Recognition of a Nostoc beta/gamma crystallin by a minibinder

The binder covered a patch of beta strands and adjoining loops on a beta/gamma crystallin family protein from Nostoc. This surface combined an exposed strand edge with aliphatic, aromatic and basic side chains.

Target sequence: MKIVDTNHLFVELSFEEASTIKGGAKVLLRENIDYGGKTFSATRSRPYVGDDFNDETSSIIITGGTWRFYADANYTGSFKDLGPGYYPWVENFGITNDTISSLKLIAS

Starting binder, 87 residues: QKLEVTIPGEKEIISKTNDRVTARVIKNGRTYDVTITFNKDEDTVTATVNGGAPTTAFVDGGTVVVDLNPGGADPVADAIVVDFVIQ

In the starting complex, binder Pro54 and Thr56 made backbone hydrogen bonds along the strand carrying target Thr39 and Ser41. All structures here were computed, as were the verdicts on binding drawn from them; nothing was measured. Each candidate was made from, and compared with, the reference: the best design up to that point, initially the starting binder.

1. E10Q+D60Y changed two binder loop residues. Glu10 had no consistent partner, while Asp60 made a salt bridge with target Arg46 and a backbone hydrogen bond to target Arg44. The candidate was a poorer predicted binder and could not be placed reliably on the target. Removal of the salt bridge was a plausible cause, although the edits were not separated.

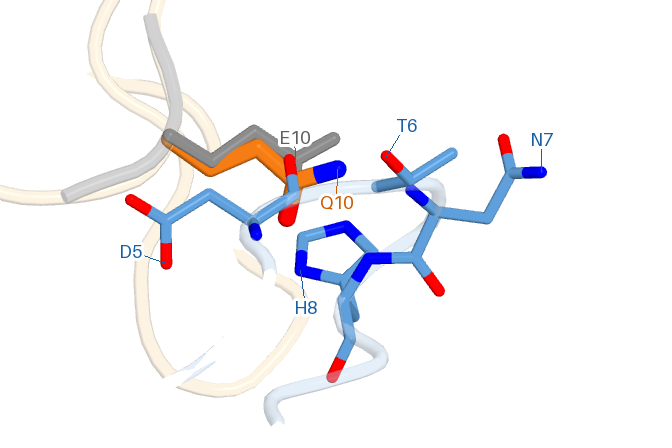
E10Q is overlaid on the reference pose near target Asp5, Thr6, Asn7 and His8, with the old side chain gray, the new one orange and target residues blue. These views use one predicted model apiece and draw its polar contacts as dashes; some don't hold up in repeat predictions, and the text doesn't count them.

2. A57S+F58S altered binder strand 6, where Ala57 lay against target Ser41 and Phe58 against target Phe40, Arg46 and Val49. The modelled interaction got weaker, and its geometry was uncertain. A small polar serine probably could not replace the broad nonpolar face of the ring.

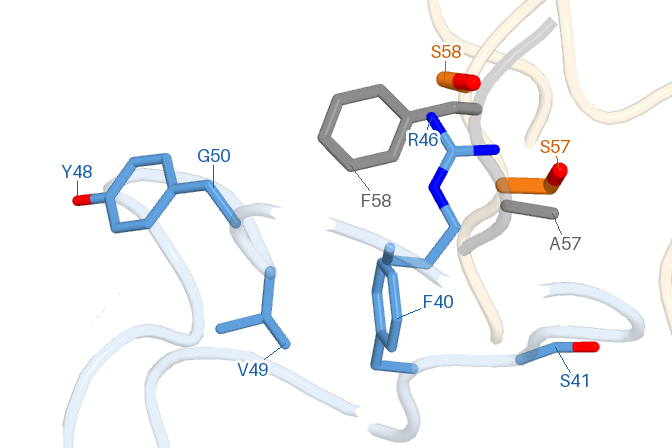
A57S+F58S is overlaid on the reference pose beside target Phe40, Ser41, Arg46 and Val49.

3. V81E put an acid in binder strand 8, where valine had rested against target Lys26. The edit was predicted to strengthen binding, and this candidate became the reference. Glu81 kept the packing and added a salt bridge to Lys26, suggesting that it suited both the lysine's hydrocarbon stem and its charged tip. Elsewhere, binder Ala53 met target Gly37, and binder Thr63 lost its hydrogen bond to target Thr43.

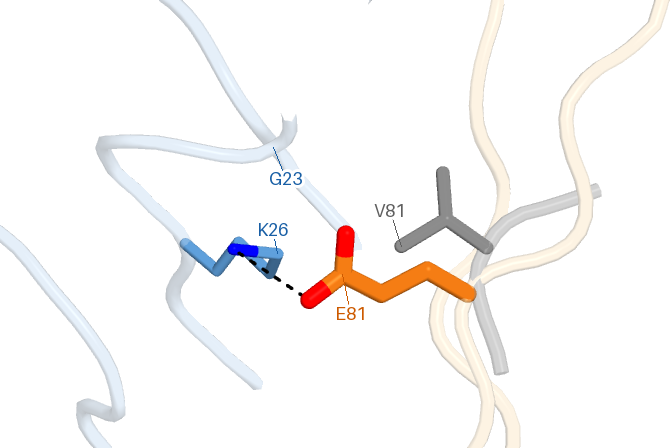
V81E is shown with target Gly23 and Lys26.

4. A57S+V65N replaced the alanine beside target Ser41 and a strand 7 valine that touched target Lys26 and Leu28 and bonded through its backbone to Ser41. A large predicted loss followed, with no dependable model of the complex. A polar amide may have been ill suited to the nonpolar surface of Leu28, but the serine could also have contributed.

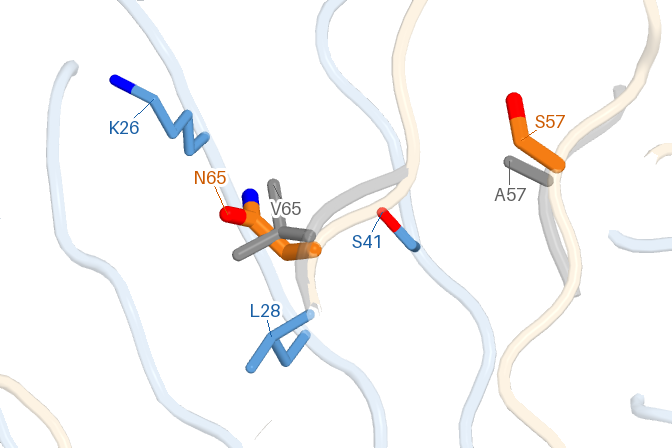
A57S+V65N is superimposed on the reference pose with target Lys26, Leu28 and Ser41.

5. A53T+G61Y enlarged two binder loop residues: Ala53, which contacted target Gly37, and Gly61, which only grazed target Thr43, Arg44 and Arg46. This was a much poorer predicted binder. Its position on the target was unresolved, so crowding by the tyrosine remained a conjecture.

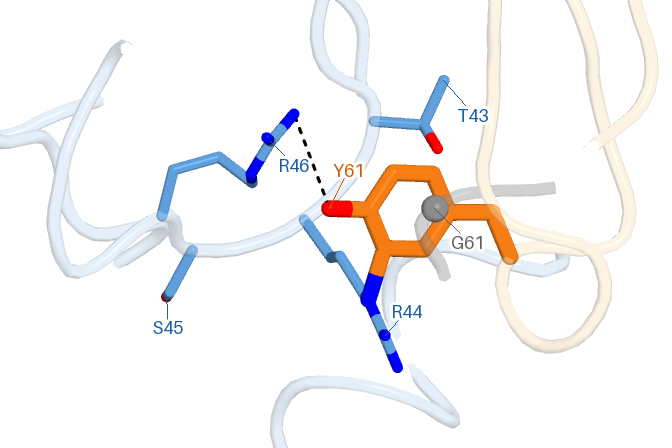
G61Y is shown with target Thr43, Arg44, Ser45 and Arg46.

6. D60Y, now alone, replaced the aspartate that engaged target Arg44 and Arg46. The modelled interaction became much weaker, and no trustworthy arrangement emerged. This edit was thus sufficient for a loss, probably because a bulky neutral ring could not reproduce the charge pairing with Arg46.

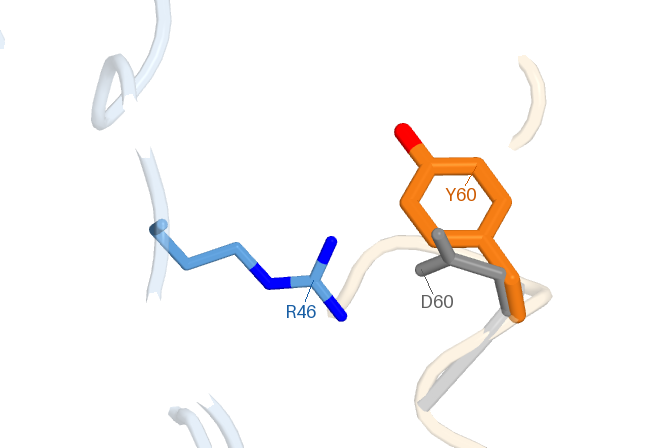
D60Y is overlaid on the reference pose next to target Arg46.

7. F58Y+D67Y added a hydroxyl to the ring lying on target Phe40, Arg46 and Val49, and replaced the strand 7 aspartate paired with target Arg30. Together they were predicted to weaken binding greatly. The new contacts could not be established; either the missing charge or a hydroxyl in nonpolar surroundings might have been responsible.

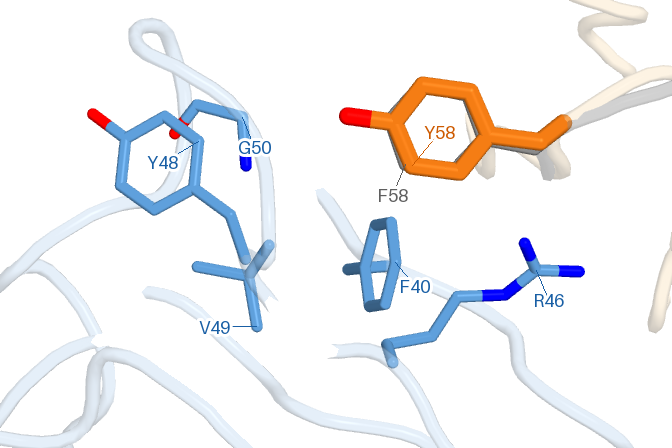
F58Y is overlaid on the reference pose among target Phe40, Arg46, Tyr48 and Val49.

8. F58Q+D60S changed two binder neighbours of target Arg46, the ring that lay against it and the acid that paired with it. The predicted loss was large, and the binder had no well-defined placement. Neutral polar side chains presumably preserved neither the packing nor the electrostatic attraction.

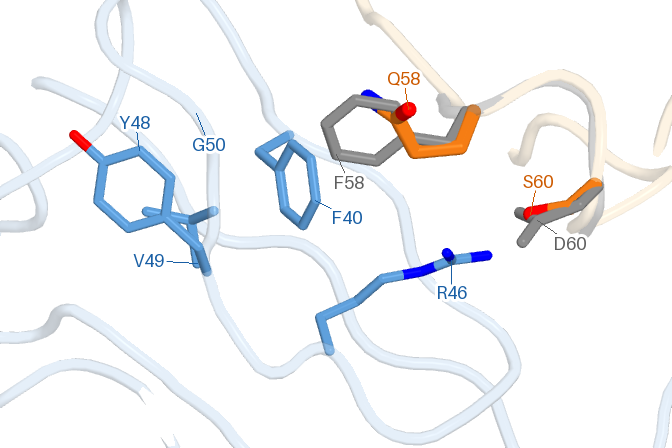
F58Q+D60S is superimposed on the reference pose near target Phe40, Arg46, Tyr48 and Val49.

9. T55R exchanged a strand 6 threonine, in contact with target Thr39, for a long cationic residue. The candidate was a far poorer predicted binder, without a reliable bound structure. Arginine may have crowded the paired strands or been repelled by nearby target Arg30.

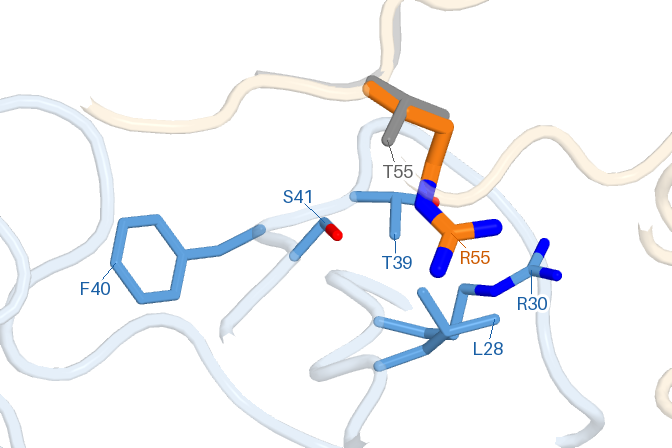
T55R is overlaid on the reference pose with target Leu28, Arg30, Thr39 and Ser41.

10. F58G removed the side chain that touched target Phe40, Arg46 and Val49. On its own, it made the modelled interaction much weaker and left the docking uncertain. The result pointed to a need for the ring's packing, though glycine's flexibility could also have loosened the binder strand.

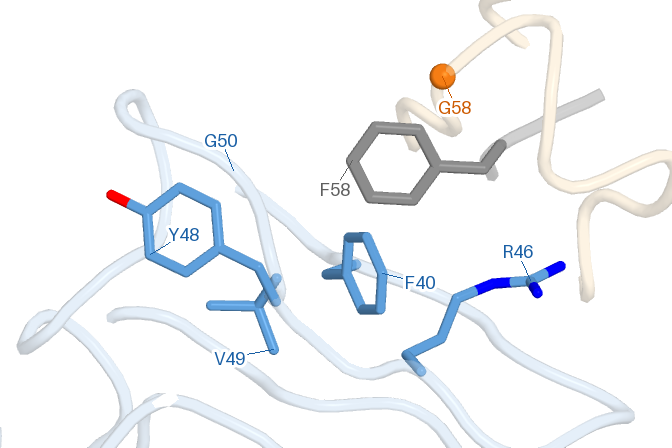
F58G is shown with target Phe40, Arg46, Tyr48, Val49 and Gly50.

11. T55V+F58S made the residue beside target Thr39 nonpolar and the one against target Phe40, Arg46 and Val49 small and polar. Predicted binding fell steeply, and no clear binding mode was found. Loss of the ring again offered an explanation, leaving the effect of valine unknown.

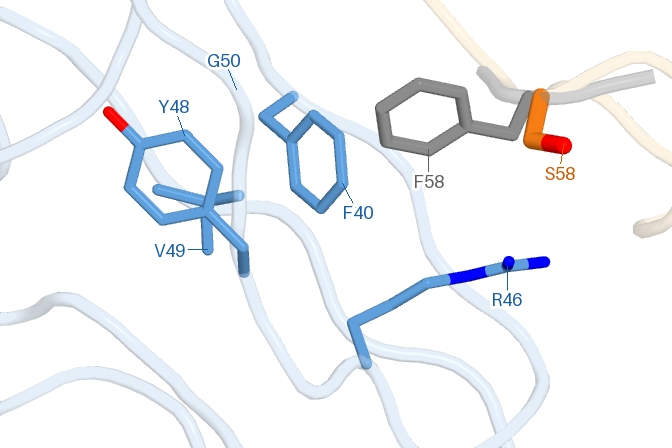
F58S is overlaid on the reference pose beside target Phe40, Arg46, Tyr48 and Val49.

12. D67Y singly replaced the binder aspartate that formed a salt bridge with target Arg30. It was predicted to weaken binding sharply. Although the tyrosine's contacts could not be assigned, the result suggested that Arg30 needed an acidic partner. It also meant that candidate 7 was no verdict on F58Y.

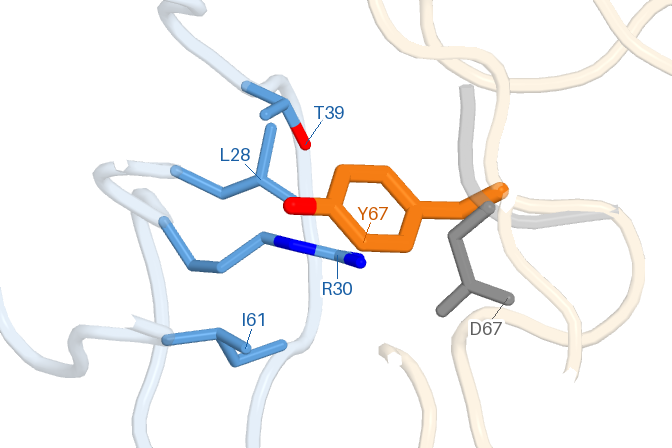
D67Y is superimposed on the reference pose with target Leu28, Arg30, Thr39 and Ile61.

13. A53D+G61E placed acids at the alanine touching target Gly37 and the glycine at the fringe of target Thr43, Arg44 and Arg46. The predicted gain was large, and both edits entered the reference. Asp53 retained the Gly37 contact. Glu61 lay against target Ala42 and Thr43, hydrogen bonded to the backbone and side chain of Thr43, and formed a salt bridge with Arg46. Binder Ala79 also reached target Ile21, while binder Glu81 met target Lys22 and bonded to its backbone. The Glu61 network was the likeliest explanation, but neither edit was tested alone.

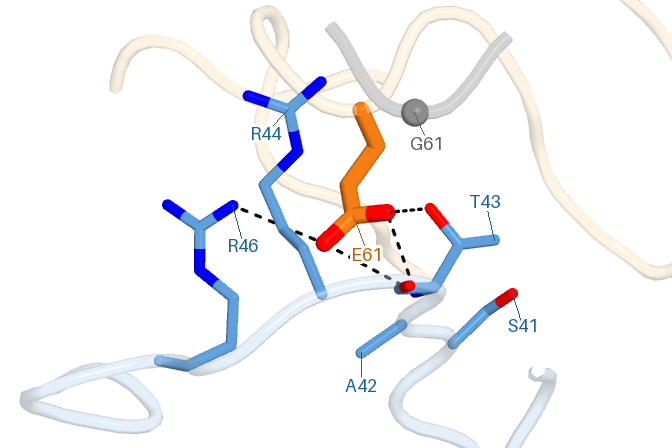
G61E is shown with target Ala42, Thr43, Arg44 and Arg46.

14. D74L+I80Y replaced a loop aspartate hydrogen bonded to target Tyr86 and a strand 8 isoleucine that skimmed target Thr20. Predicted binding was essentially unchanged, and the reference stood. Tyr80 settled against Thr20 and binder Glu61 against target Arg46, but Leu74 found no lasting partner. Binder Val76 lost contact with target Thr63 and Tyr86, and binder Val65 lost its bond to target Ser41. Gains and losses may have cancelled.

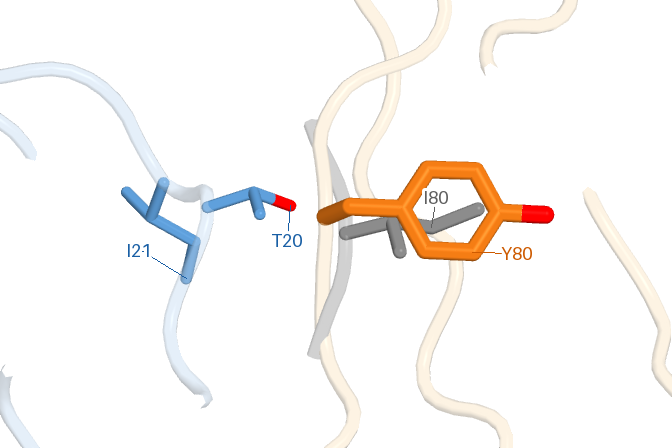
I80Y is shown with target Thr20 and Ile21.

15. K27I+I80V replaced a strand 3 lysine bonded to the backbone of target Ala18 and shortened the isoleucine near target Thr20. The modelled interaction got weaker. The binder shifted, with Ile27 against target Ser14 and Val80 lacking a regular contact. Binder Asp60 gained a salt bridge to target Arg44, and binder Val65 traded its bond to target Ser41 for packing. Packing was lost between binder Val76 and target Thr63, and between binder Glu81 and target Lys26. These scattered changes identified no single cause.

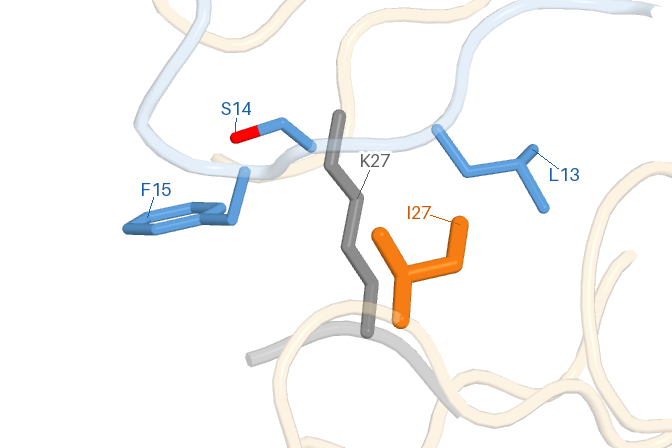
K27I is shown near target Leu13, Ser14 and Phe15, with the reference binder overlaid on the new pose.

16. F58V+E61L substituted aliphatic residues for the ring on target Phe40, Arg46 and Val49 and the glutamate bonded to target Thr43 and Arg46. The result was a much poorer predicted binder whose orientation was in doubt. Valine probably covered too little surface, and a leucine side chain could supply neither hydrogen bonds nor charge.

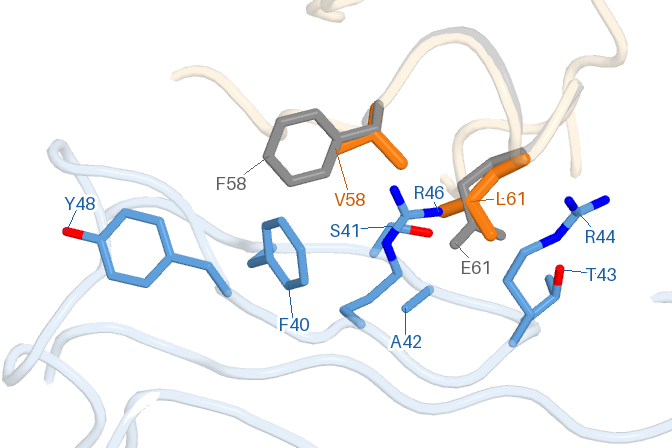
F58V+E61L is overlaid on the reference pose with target Phe40, Ala42, Thr43 and Arg46.

17. E61G+V76D restored glycine at the position engaging target Ala42, Thr43 and Arg46, and put an acid in place of the loop valine touching target Thr63 and Tyr86. A large predicted loss resulted, with no credible bound geometry. Removing the glutamate network and charging a packing site could each have been costly.

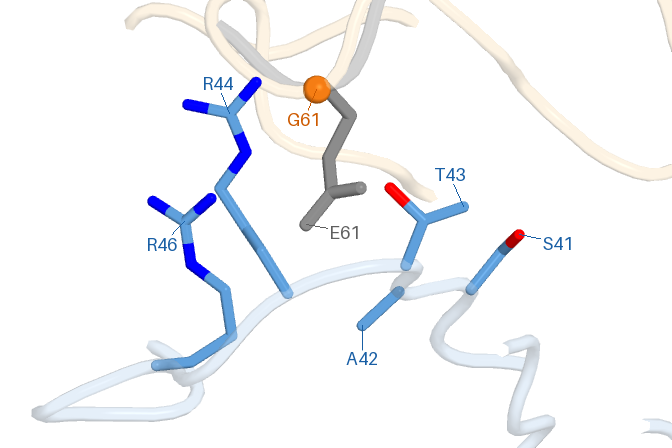
E61G is superimposed on the reference pose near target Ala42, Thr43, Arg44 and Arg46.

18. V64I+A79L enlarged a strand 7 valine in marginal contact with target Ser41 and a strand 8 alanine resting on target Ile21. The candidate was a better predicted binder and became the reference. Ile64 stayed peripheral, whereas Leu79 spanned target Ile21 and Leu28. The added nonpolar burial may have outweighed the contacts that binder Asp74, Pro75 and Val76 lost with target Tyr86, Ile61 and Thr63, respectively, although a contribution from Ile64 could not be excluded.

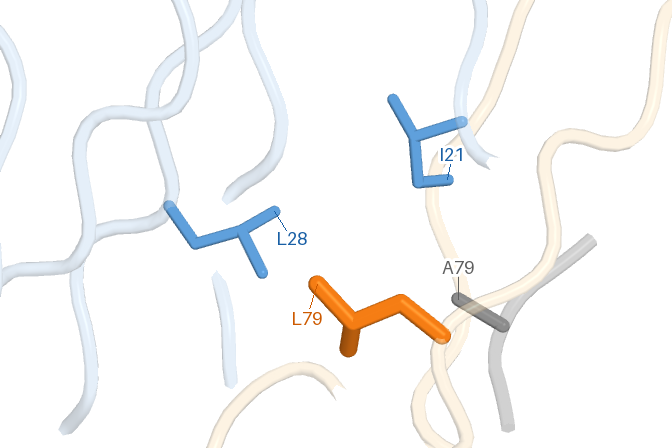
A79L is shown with target Ile21 and Leu28.

19. D60T+E81P replaced the aspartate engaging target Arg44 and Arg46 and the glutamate engaging target Lys22 and Lys26. The pair was predicted to weaken binding greatly. Thr60 kept the backbone bond to Arg44 but offered Arg46 only a hydrogen bond. Pro81 made no persistent contact, and binder Leu79 parted from target Ile21. The missing salt bridges probably mattered, and proline may also have distorted strand 8.

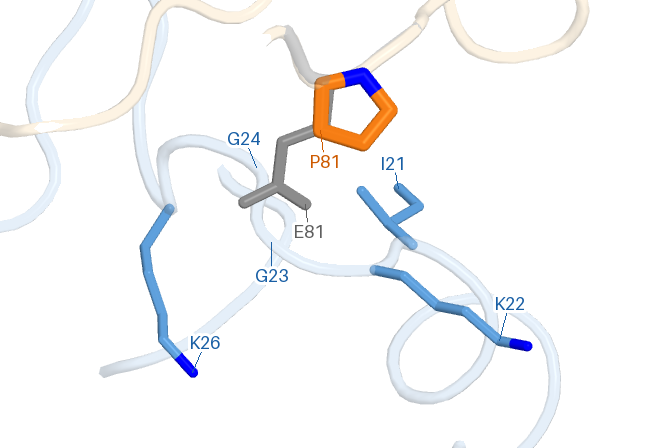
E81P is shown with target Ile21, Lys22, Gly23, Gly24 and Lys26.

Candidate 18 ranked highest overall. It carried A53D+G61E+V64I+A79L+V81E and was a far better predicted binder than the starting design.

Final sequence: QKLEVTIPGEKEIISKTNDRVTARVIKNGRTYDVTITFNKDEDTVTATVNGGDPTTAFVDEGTIVVDLNPGGADPVADLIEVDFVIQ

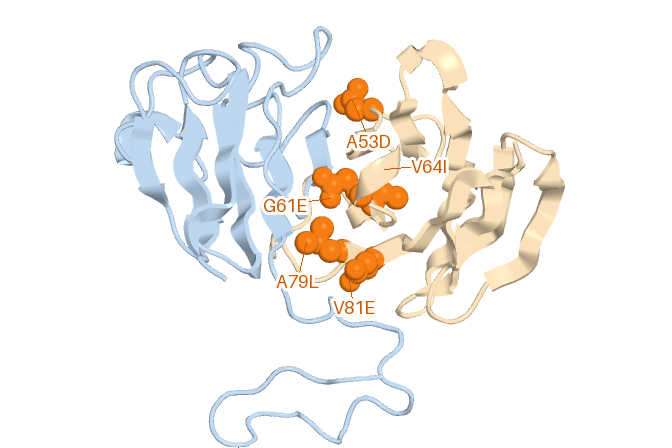
The whole final complex is shown with the target pale blue, the binder pale orange and the side chains that differ from the start as orange spheres.

The predictions favored a binder that paired its backbone with target Thr39 and Ser41 and met the surrounding basic residues with acids: binder Asp60 and Glu61 at target Arg46, binder Asp67 at target Arg30, and binder Glu81 at target Lys26. They also favored nonpolar packing, with the ring of binder Phe58 against target Phe40 and Val49, and aliphatic binder Val65 and Leu79 around target Leu28. Single edits supported the choices at binder positions 58, 60, 67 and 81, and threonine over arginine at 55; those at 61, 65 and 79 rested on paired edits and modelled contacts. The changes to avoid, by these predictions, were removing the ring at 58, neutralizing the salt-bridging acids, and placing a long positive side chain at 55 in the pairing strand.